An antibody against this site on a TfoX N-terminal domain-containing protein from Eubacteriales faced a mixed chemical problem. The strands and loops of the site displayed aromatic and sulfur-containing side chains among charged ones, most of them basic. A binder had to cover the nonpolar surface while leaving the neighboring charges either paired or in water.

Target sequence: MGYPEDGVVQTWLDALQGLNVRVKKMFGCYCLYCDNQPVGWLHEGVLSLREVGLTYLPDHLKRPSPGDSIQEIPIPLDDCHCLWLPQAVQDTADRRKEQGKGPHERKSRG

Starting antibody Fv: VH: QVQLQESGPGLVKPSQTLSLTCSFSGFSLTDIRVLVGWIRQPSGKGLEWLAHIDSRDLKLYNPSLKSRLTISKDTSKNQVSLKITSVTAADTAVYFCARFLRSMFALDSWGQGTLVTVSS VL: DIQMTQSTSSLSASVGDRVTITCRASQSIGLLLNWYQQKPGKAVKLLIYWGNVLQSGVPSRFSGSGSGTDYTLTISSLQQEDFATYFCQQVSSTSMTFGQGTKLEIK

Structure prediction before any mutation:
Amino acid sequence: MGYPEDGVVQTWLDALQGLNVRVKKMFGCYCLYCDNQPVGWLHEGVLSLREVGLTYLPDHLKRPSPGDSIQEIPIPLDDCHCLWLPQAVQDTADRRKEQGKGPHERKSRG
Amino acid sequence: QVQLQESGPGLVKPSQTLSLTCSFSGFSLTDIRVLVGWIRQPSGKGLEWLAHIDSRDLKLYNPSLKSRLTISKDTSKNQVSLKITSVTAADTAVYFCARFLRSMFALDSWGQGTLVTVSS
Amino acid sequence: DIQMTQSTSSLSASVGDRVTITCRASQSIGLLLNWYQQKPGKAVKLLIYWGNVLQSGVPSRFSGSGSGTDYTLTISSLQQEDFATYFCQQVSSTSMTFGQGTKLEIK
Repeated sequence: MGYPEDGVVQTWLDALQGLNVRVKKMFGCYCLYCDNQPVGWLHEGVLSLREVGLTYLPDHLKRPSPGDSIQEIPIPLDDCHCLWLPQAVQDTADRRKEQGKGPHERKSRG
Repeated sequence: QVQLQESGPGLVKPSQTLSLTCSFSGFSLTDIRVLVGWIRQPSGKGLEWLAHIDSRDLKLYNPSLKSRLTISKDTSKNQVSLKITSVTAADTAVYFCARFLRSMFALDSWGQGTLVTVSS
Repeated sequence: DIQMTQSTSSLSASVGDRVTITCRASQSIGLLLNWYQQKPGKAVKLLIYWGNVLQSGVPSRFSGSGSGTDYTLTISSLQQEDFATYFCQQVSSTSMTFGQGTKLEIK
């Protein structure tokens, strides 16, 4: 038994080749990792990337407000070949790593 | 406001089927981010995951209990139900309904729980 | 099946203390670990998800750290309202499993 969209997941992985990415199947979807950081999830052709405050993403993406309980950016499959995508995944991982430092070393998000 | 409320029988006799219903508000099970399901806690003990169901009728069960569990939903009524067959005293516990969000991979909202006692 | 172990079942501490609660997974769970707080008579509350992300509305004195198999919840300056039982949970597989819980009690 496989989850729906296994071929679509491979399309996303192909678009991110060159990055240290992997997916893990769980709960009817896939968790996306970059540099061993969970950065988002894949379901029904959409990559939902963790909101970390990237400033260069295109305006058509629906971004959460700072107070929203759900902090993710849905990226449709049509964008999988966009030039900004690999950098967005890598920058998300890098910011996740920074957030994982101990409390006395943690800095405010910019 | 997200709320979940459990409803159950209170007392069930051994060998019978335990039926639970979760009624929730503040979100819809049409949301692909959402699963709703059940966790239980015997008195003075830890938490045990039972089952969750999503908007597309994907059903996830604790594999050690799968043969006894049936989860179902009624999306229009905002309800999720669980049945546990052939109950014994080991099934005595507080039963919690909880929402799982794929965006967090976490149970972000829980009900208050309902006690079910299995007793002769 | 991934087993979660909280080796300390009970901890005594005083208001103002720095408290750490540990959790060990039987295999690597890739930061897919959550922390929950349970007080008697109240709904369980999510504190931390993805190993170290603070849930909205949770005080900043709570933090999560760790990687691989070893994870820690830290309360930097314990408050009266923090006396509760704390559970870790892995979500790295197709099933969810919880640690046995660590009860934090007033010294």

Residues are numbered sequentially along each chain, not by an antibody convention. Those marked heavy or light belong to the binder, and all others to the target. The structures and binding outcomes described here were all computed, and none was measured. Each candidate was compared with its parent, the best design up to that point.

## Heavy Ser103 to Phe

Replacing heavy Ser103 with Phe, in CDR-H3, was predicted to weaken binding greatly. The serine had only grazed target Trp41, Ile70 and Glu72, and with phenylalanine the complex could not be modelled reliably. The ring may have been too large for the space, though no dependable structure was available to show it. The starting design remained the parent.

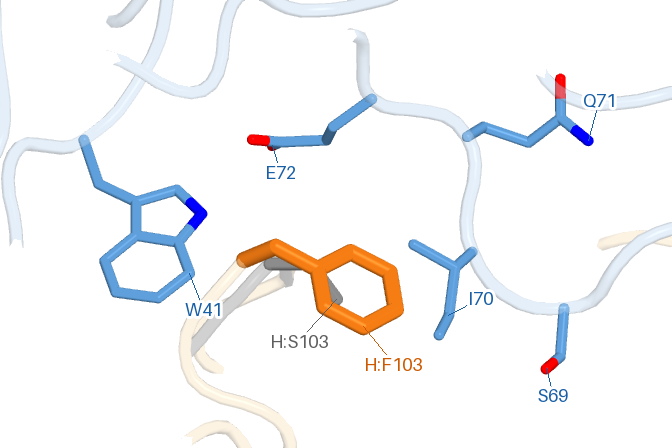
Heavy Ser103 to Phe, with the old side chain in gray, the new one in orange, and target Trp41, Ser69, Ile70, Gln71 and Glu72 in blue. Each close-up shows one of several predicted models, with close polar atoms joined by dashes; the discussion ignores those that don't recur across predictions.

## Light Val91 to Trp

Light Val91 to Trp, in CDR-L3, left predicted binding about the same and was not kept. Both side chains lay against target Phe27. That ring gained a contact with heavy Trp49 but lost one with heavy Phe100, and light Ser92 lost its hydrogen bonding to target Lys24. The extra bulk seemed to rearrange the interface without net benefit.

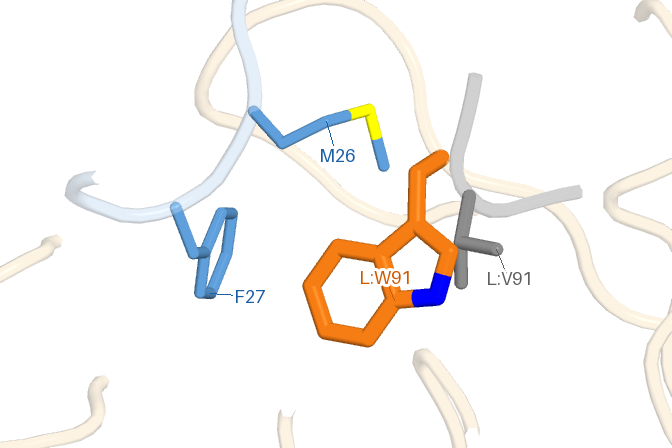
Light Val91 to Trp, beside target Met26 and Phe27.

## Light Gly30 to Asp

In CDR-L1, light Gly30 to Asp was predicted to strengthen binding. Glycine had offered only a backbone hydrogen bond to target Tyr33. Aspartate preserved that bond, rested against the tyrosine, and formed salt bridges with target Arg22 and Lys24.

Nearby, light Leu31 reached target Gln37 and light Val91 reached target Met26, while light Ser92 gave up its hydrogen bonding to Lys24. Pairing a carboxylate with the basic patch was the likeliest source of the gain. This candidate became the parent.

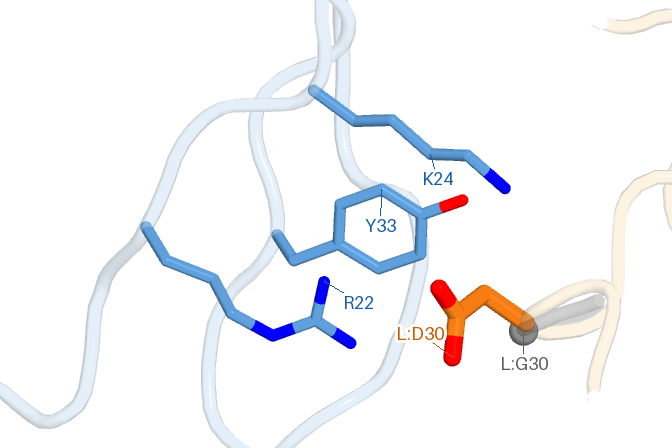
Light Gly30 to Asp, with target Arg22, Lys24 and Tyr33.

## Heavy Ile32 to Asn

Predicted binding was essentially unchanged by heavy Ile32 to Asn, in CDR-H1. The polar amide sat against target His43 as the hydrocarbon side chain had, which suggested that this contact did not depend on hydrophobicity. The parent was retained.

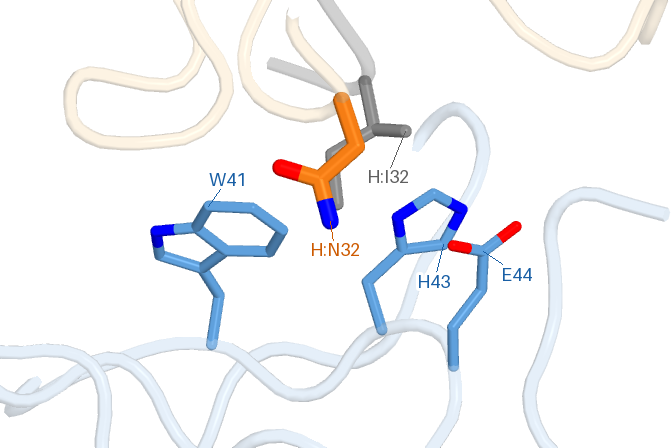
Heavy Ile32 to Asn, near target Trp41, His43 and Glu44.

## Heavy Ile32 to Val

Shortening heavy Ile32 to Val made no appreciable difference to predicted binding, and isoleucine stayed. Valine only brushed target Trp41, His43 and Glu44, while heavy Arg102 took up contact with His43. Light Leu31 drew away from target Gln37, and light Trp50 lost its backbone hydrogen bond to target Arg96. Close contact from heavy position 32 appeared dispensable.

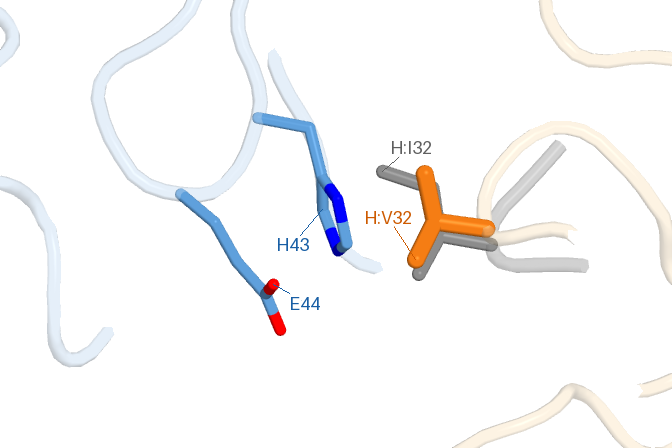
Heavy Ile32 to Val, near target His43 and Glu44.

## Light Leu32 to Phe

Light Leu32 to Phe, in CDR-L1, was predicted to weaken binding severely. Leucine had nestled among target Met26, Tyr33 and Pro38, whereas the candidate gave no trustworthy bound structure. Both residues are hydrophobic, so the likely difficulty was shape: a broad, rigid ring may not have fitted where a branched chain did. Leucine was kept.

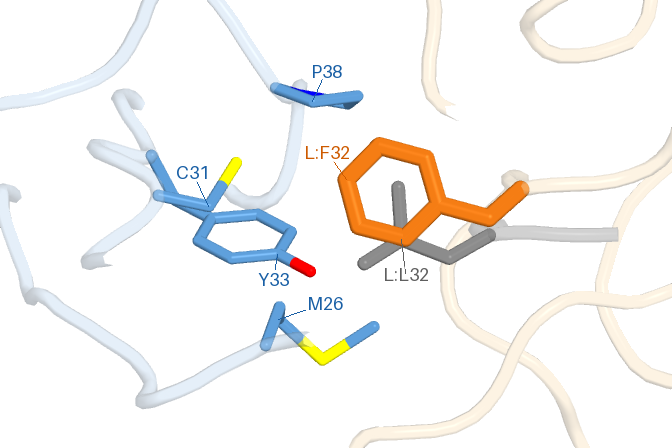
Light Leu32 to Phe, with target Met26, Cys31, Tyr33 and Pro38.

## Heavy Arg33 to Phe

Weaker binding was predicted for heavy Arg33 to Phe, in CDR-H1, and the candidate was set aside. The ring touched target Trp41 and Ile70 as arginine had, but heavy Leu101 lost its contact with Ile70. An aromatic side chain might have seemed a natural partner for these nonpolar residues, yet the flexible arginine may have been easier to accommodate.

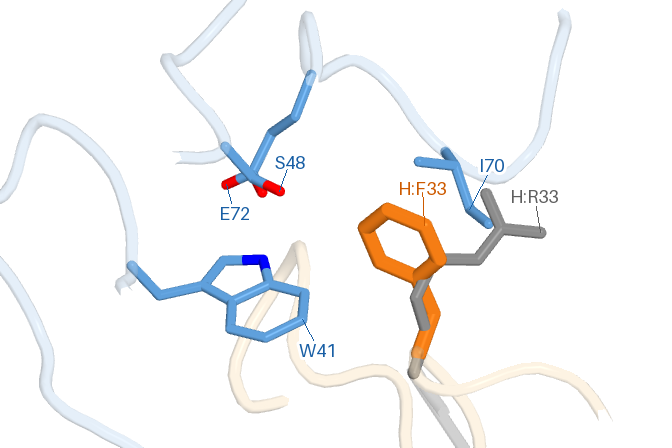
Heavy Arg33 to Phe, with target Trp41, Ser48, Ile70 and Glu72.

## Light Trp50 to Ala

Changing light Trp50 to Ala, in CDR-L2, was predicted to weaken binding. Tryptophan had spread across target Pro38, Val39, Arg50 and Arg96, with a backbone hydrogen bond to the last. Alanine scarcely reached Pro38 and Arg96.

New contacts appeared elsewhere, from heavy Arg33 and heavy Ser103 to target Glu72 and through a hydrogen bond from heavy Arg99 to target Ser69. They apparently could not replace the indole, whose broad face suits both nonpolar groups and arginine side chains. The parent stood.

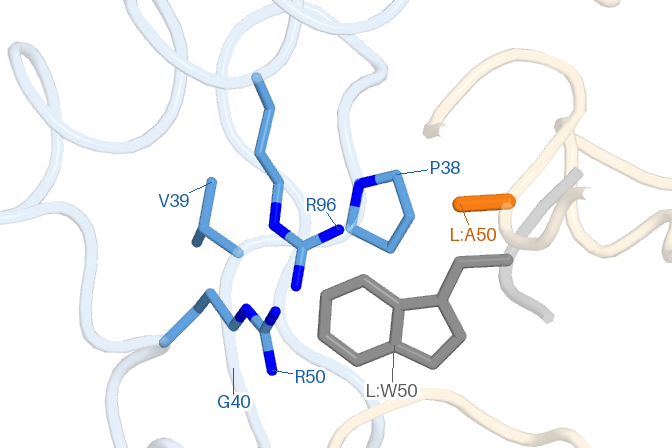
Light Trp50 to Ala, with target Pro38, Val39, Gly40, Arg50 and Arg96.

## Heavy Arg56 to Glu

Heavy Arg56 to Glu, a charge reversal in CDR-H2, was predicted to strengthen binding. Arginine had formed a salt bridge with target Glu44, and the replacement put a negative charge close to that same carboxylate. Such an exchange would ordinarily be unfavorable, so the contacts did not explain the result. The candidate, carrying heavy Glu56 along with light Asp30, became the parent.

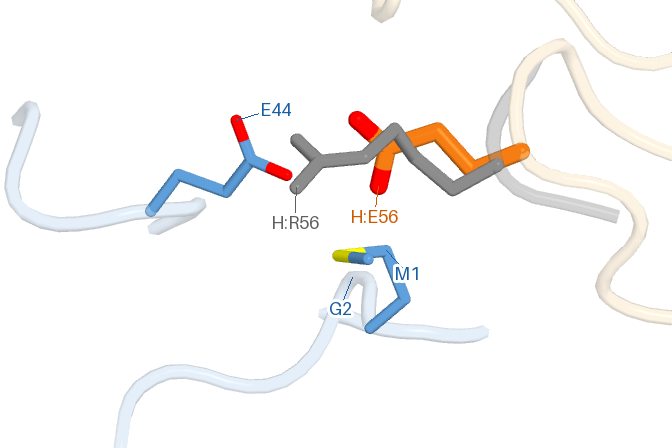
Heavy Arg56 to Glu, with target Met1, Gly2 and Glu44.

## Heavy Leu60 to Phe

With heavy Leu60 to Phe, in CDR-H2, predicted binding stayed about level. Either residue lay against target Phe27. Light Ser93 gained a hydrogen bond between its backbone and that of Phe27, while light Asn52 lost one to the backbone of target Gln99. The aromatic pairing offered no evident advantage and was not adopted.

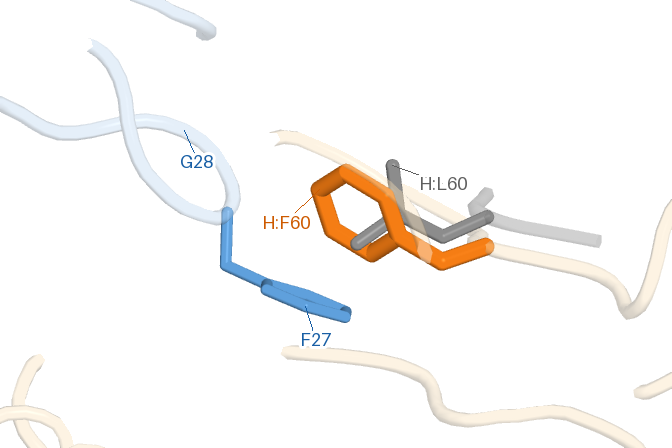
Heavy Leu60 to Phe, beside target Phe27 and Gly28.

## Light Asp30 to Ile

Exchanging light Asp30 for Ile was predicted to weaken binding. Isoleucine maintained the backbone hydrogen bond to target Tyr33 and touched both Tyr33 and Asn36, but the salt bridges to target Arg22 and Lys24 were gone. Contacts around target Phe27 and Gly28 shifted, and the light chain lost its links to target Gln37 and Gln99.

Aspartate had now outperformed both glycine and a hydrophobic residue of similar size, which pointed to charge as its useful property. It stayed in the parent.

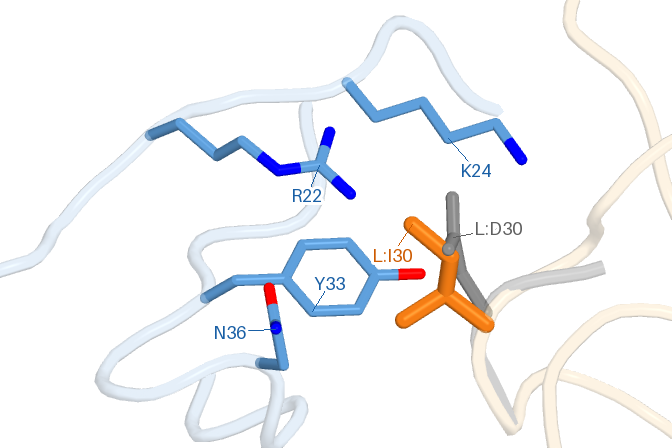
Light Asp30 to Ile, with target Arg22, Lys24, Tyr33 and Asn36.

## Light Tyr49 to Ser

The framework replacement light Tyr49 to Ser was predicted to weaken binding and was not carried forward. Tyrosine had both leaned against target Arg50 and hydrogen-bonded to it. Serine also has a hydroxyl, but it made no persistent contact with the target, presumably because it was too short.

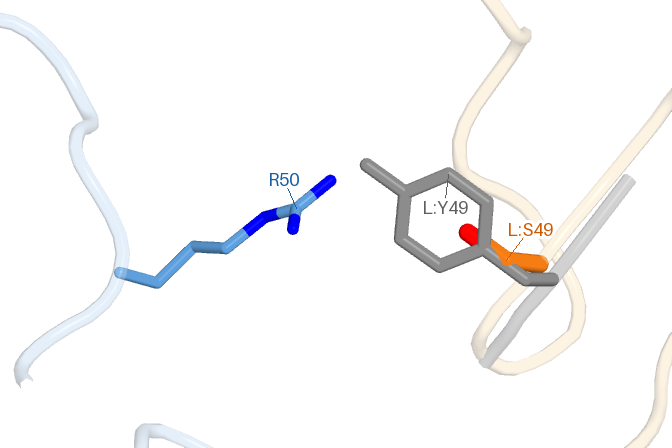
Light Tyr49 to Ser, with target Arg50.

## Light Tyr49 to Gln

For light Tyr49 to Gln, the prediction was again weaker binding. Glutamine preserved a hydrogen bond to target Arg50, and the backbone of heavy Ser103 added another, but the close packing supplied by tyrosine was missing. Together with the serine result, this suggested that the ring mattered as well as the hydrogen bond. Tyrosine was retained.

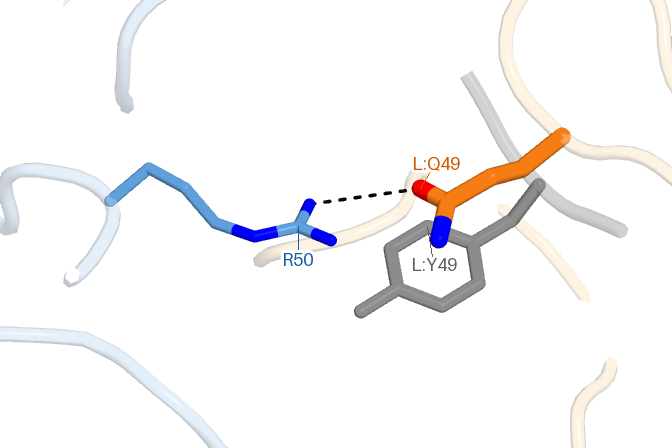
Light Tyr49 to Gln, with target Arg50.

## Heavy Arg33 to Ile

Heavy Arg33 to Ile had little effect on predicted binding, and the parent was unchanged. Isoleucine met target Trp41 and Ile70 as arginine had. Heavy Leu101 lost touch with Ile70, and light Trp50 lost its contact with target Val39 and its backbone hydrogen bond to target Arg96.

A positive charge therefore seemed unnecessary here. Since heavy Leu101 had also disengaged in the phenylalanine candidate, that loss alone could not explain the earlier result, and the shape of the ring was a more plausible cause.

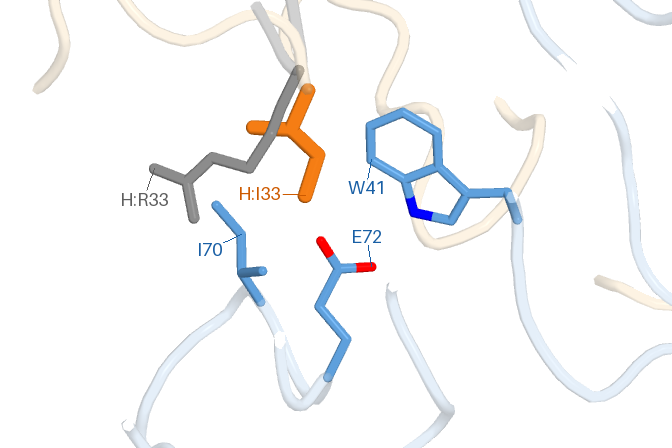
Heavy Arg33 to Ile, with target Trp41, Ile70 and Glu72.

## Heavy Ser103 to Lys

Replacing heavy Ser103 with Lys was predicted to weaken binding sharply. Where serine had hardly met the target, lysine lay along target Ile70, Gln71 and Glu72 and hydrogen-bonded to the backbone of Ser69. Light Asn52 lost its bond to the backbone of target Gln99.

The added contacts gave no clear reason for so large a decline. Crowding, or the cost of partly removing a charge from water, may have outweighed them. The candidate was dropped.

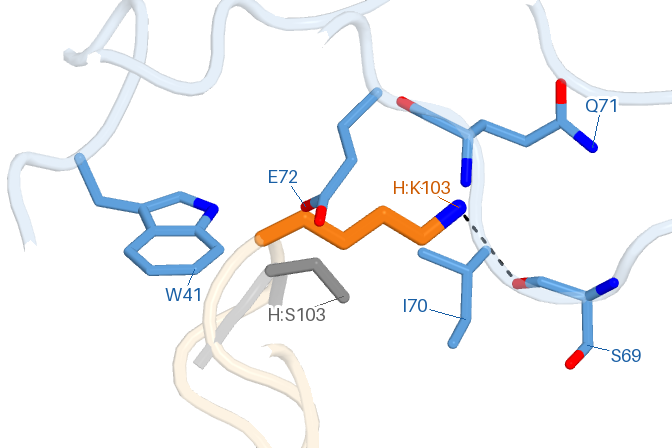
Heavy Ser103 to Lys, with target Trp41, Ser69, Ile70, Gln71 and Glu72.

## Heavy Ser103 to Ala

Heavy Ser103 to Ala was predicted to strengthen binding. Like serine, alanine only skimmed target Trp41, Ile70 and Glu72, so no new contact accounted for the gain. The bond from light Asn52 to target Gln99 disappeared here too, making its loss an unlikely explanation for the lysine result.

Taken together, the variants suggested a confined space that excluded large side chains and gave a hydroxyl no good partner. Heavy Ala103 joined light Asp30 and heavy Glu56 in the parent.

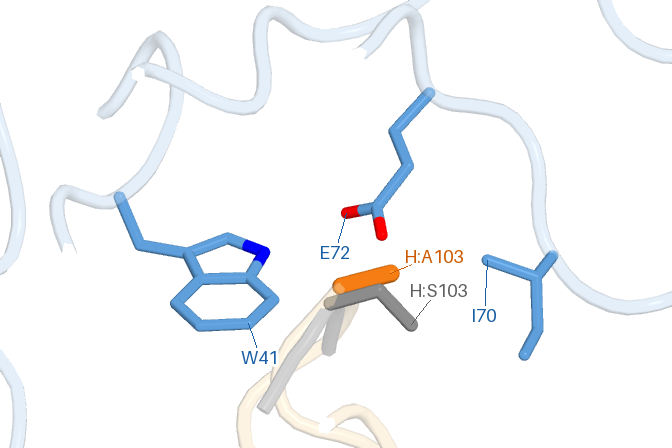
Heavy Ser103 to Ala, with target Trp41, Ile70 and Glu72.

## Light Ser95 to Gly

Light Ser95 to Gly, in CDR-L3, left predicted binding much as it was. Neither residue made more than glancing contact with target Phe27. Heavy Leu35 and heavy His52 came against that ring, and heavy Arg102 moved its hydrogen bond from the backbone of Phe27 to that of target Gly28. These adjustments brought no apparent benefit, and serine remained.

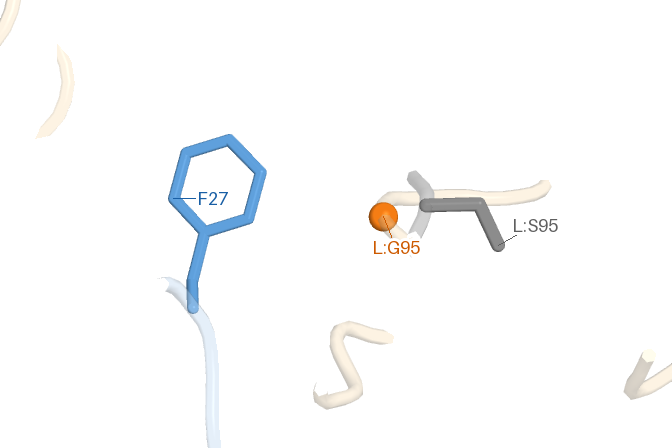
Light Ser95 to Gly, near target Phe27.

## The resulting design

The best design combined light Gly30 to Asp, heavy Arg56 to Glu and heavy Ser103 to Ala. It was predicted to bind far more strongly than the start, and its interface was modelled with confidence. In that structure heavy Glu56 hydrogen-bonded to target His43, a possible compensation for remaining close to target Glu44.

Final sequence: VH: QVQLQESGPGLVKPSQTLSLTCSFSGFSLTDIRVLVGWIRQPSGKGLEWLAHIDSEDLKLYNPSLKSRLTISKDTSKNQVSLKITSVTAADTAVYFCARFLRAMFALDSWGQGTLVTVSS VL: DIQMTQSTSSLSASVGDRVTITCRASQSIDLLLNWYQQKPGKAVKLLIYWGNVLQSGVPSRFSGSGSGTDYTLTISSLQQEDFATYFCQQVSSTSMTFGQGTKLEIK

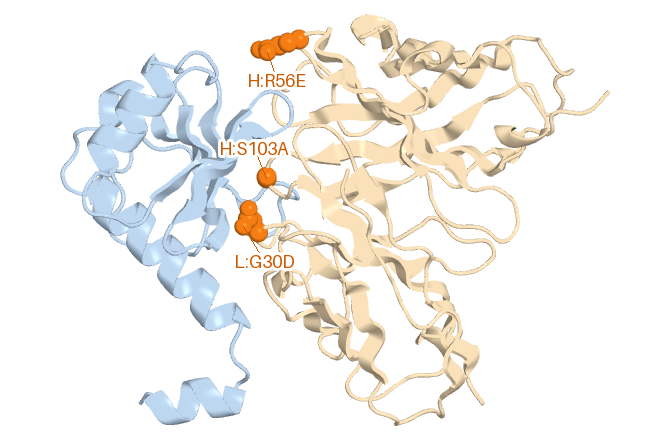
The whole final complex, with the target in pale blue, the binder in pale orange, and the side chains that differ from the start as orange spheres.

## What the target asked of a binder

The predictions favored a carboxylate at light position 30, facing target Arg22 and Lys24, and leucine at light position 32, against target Met26, Tyr33 and Pro38. They also favored aromatic partners for the other arginines of the site: light Tyr49 on target Arg50, and light Trp50 spanning target Pro38, Val39, Arg50 and Arg96.

In the heavy chain, they favored a small nonpolar residue at position 103 and, for less certain reasons, glutamate over arginine at position 56. Heavy Phe100, Leu101, Arg102 and Phe105 covered the nonpolar surface around target Phe27, Trp41 and Ile70, although no replacement tested their importance. Heavy position 32 accepted Ile, Asn or Val, and heavy position 33 accepted Arg or Ile.

The changes most strongly disfavored were a large side chain at heavy position 103 and phenylalanine at light position 32. Smaller predicted penalties followed phenylalanine at heavy position 33, loss of the charge at light position 30, and removal of the ring at light position 49 or 50. Extra aromatic bulk beside target Phe27 brought no predicted gain.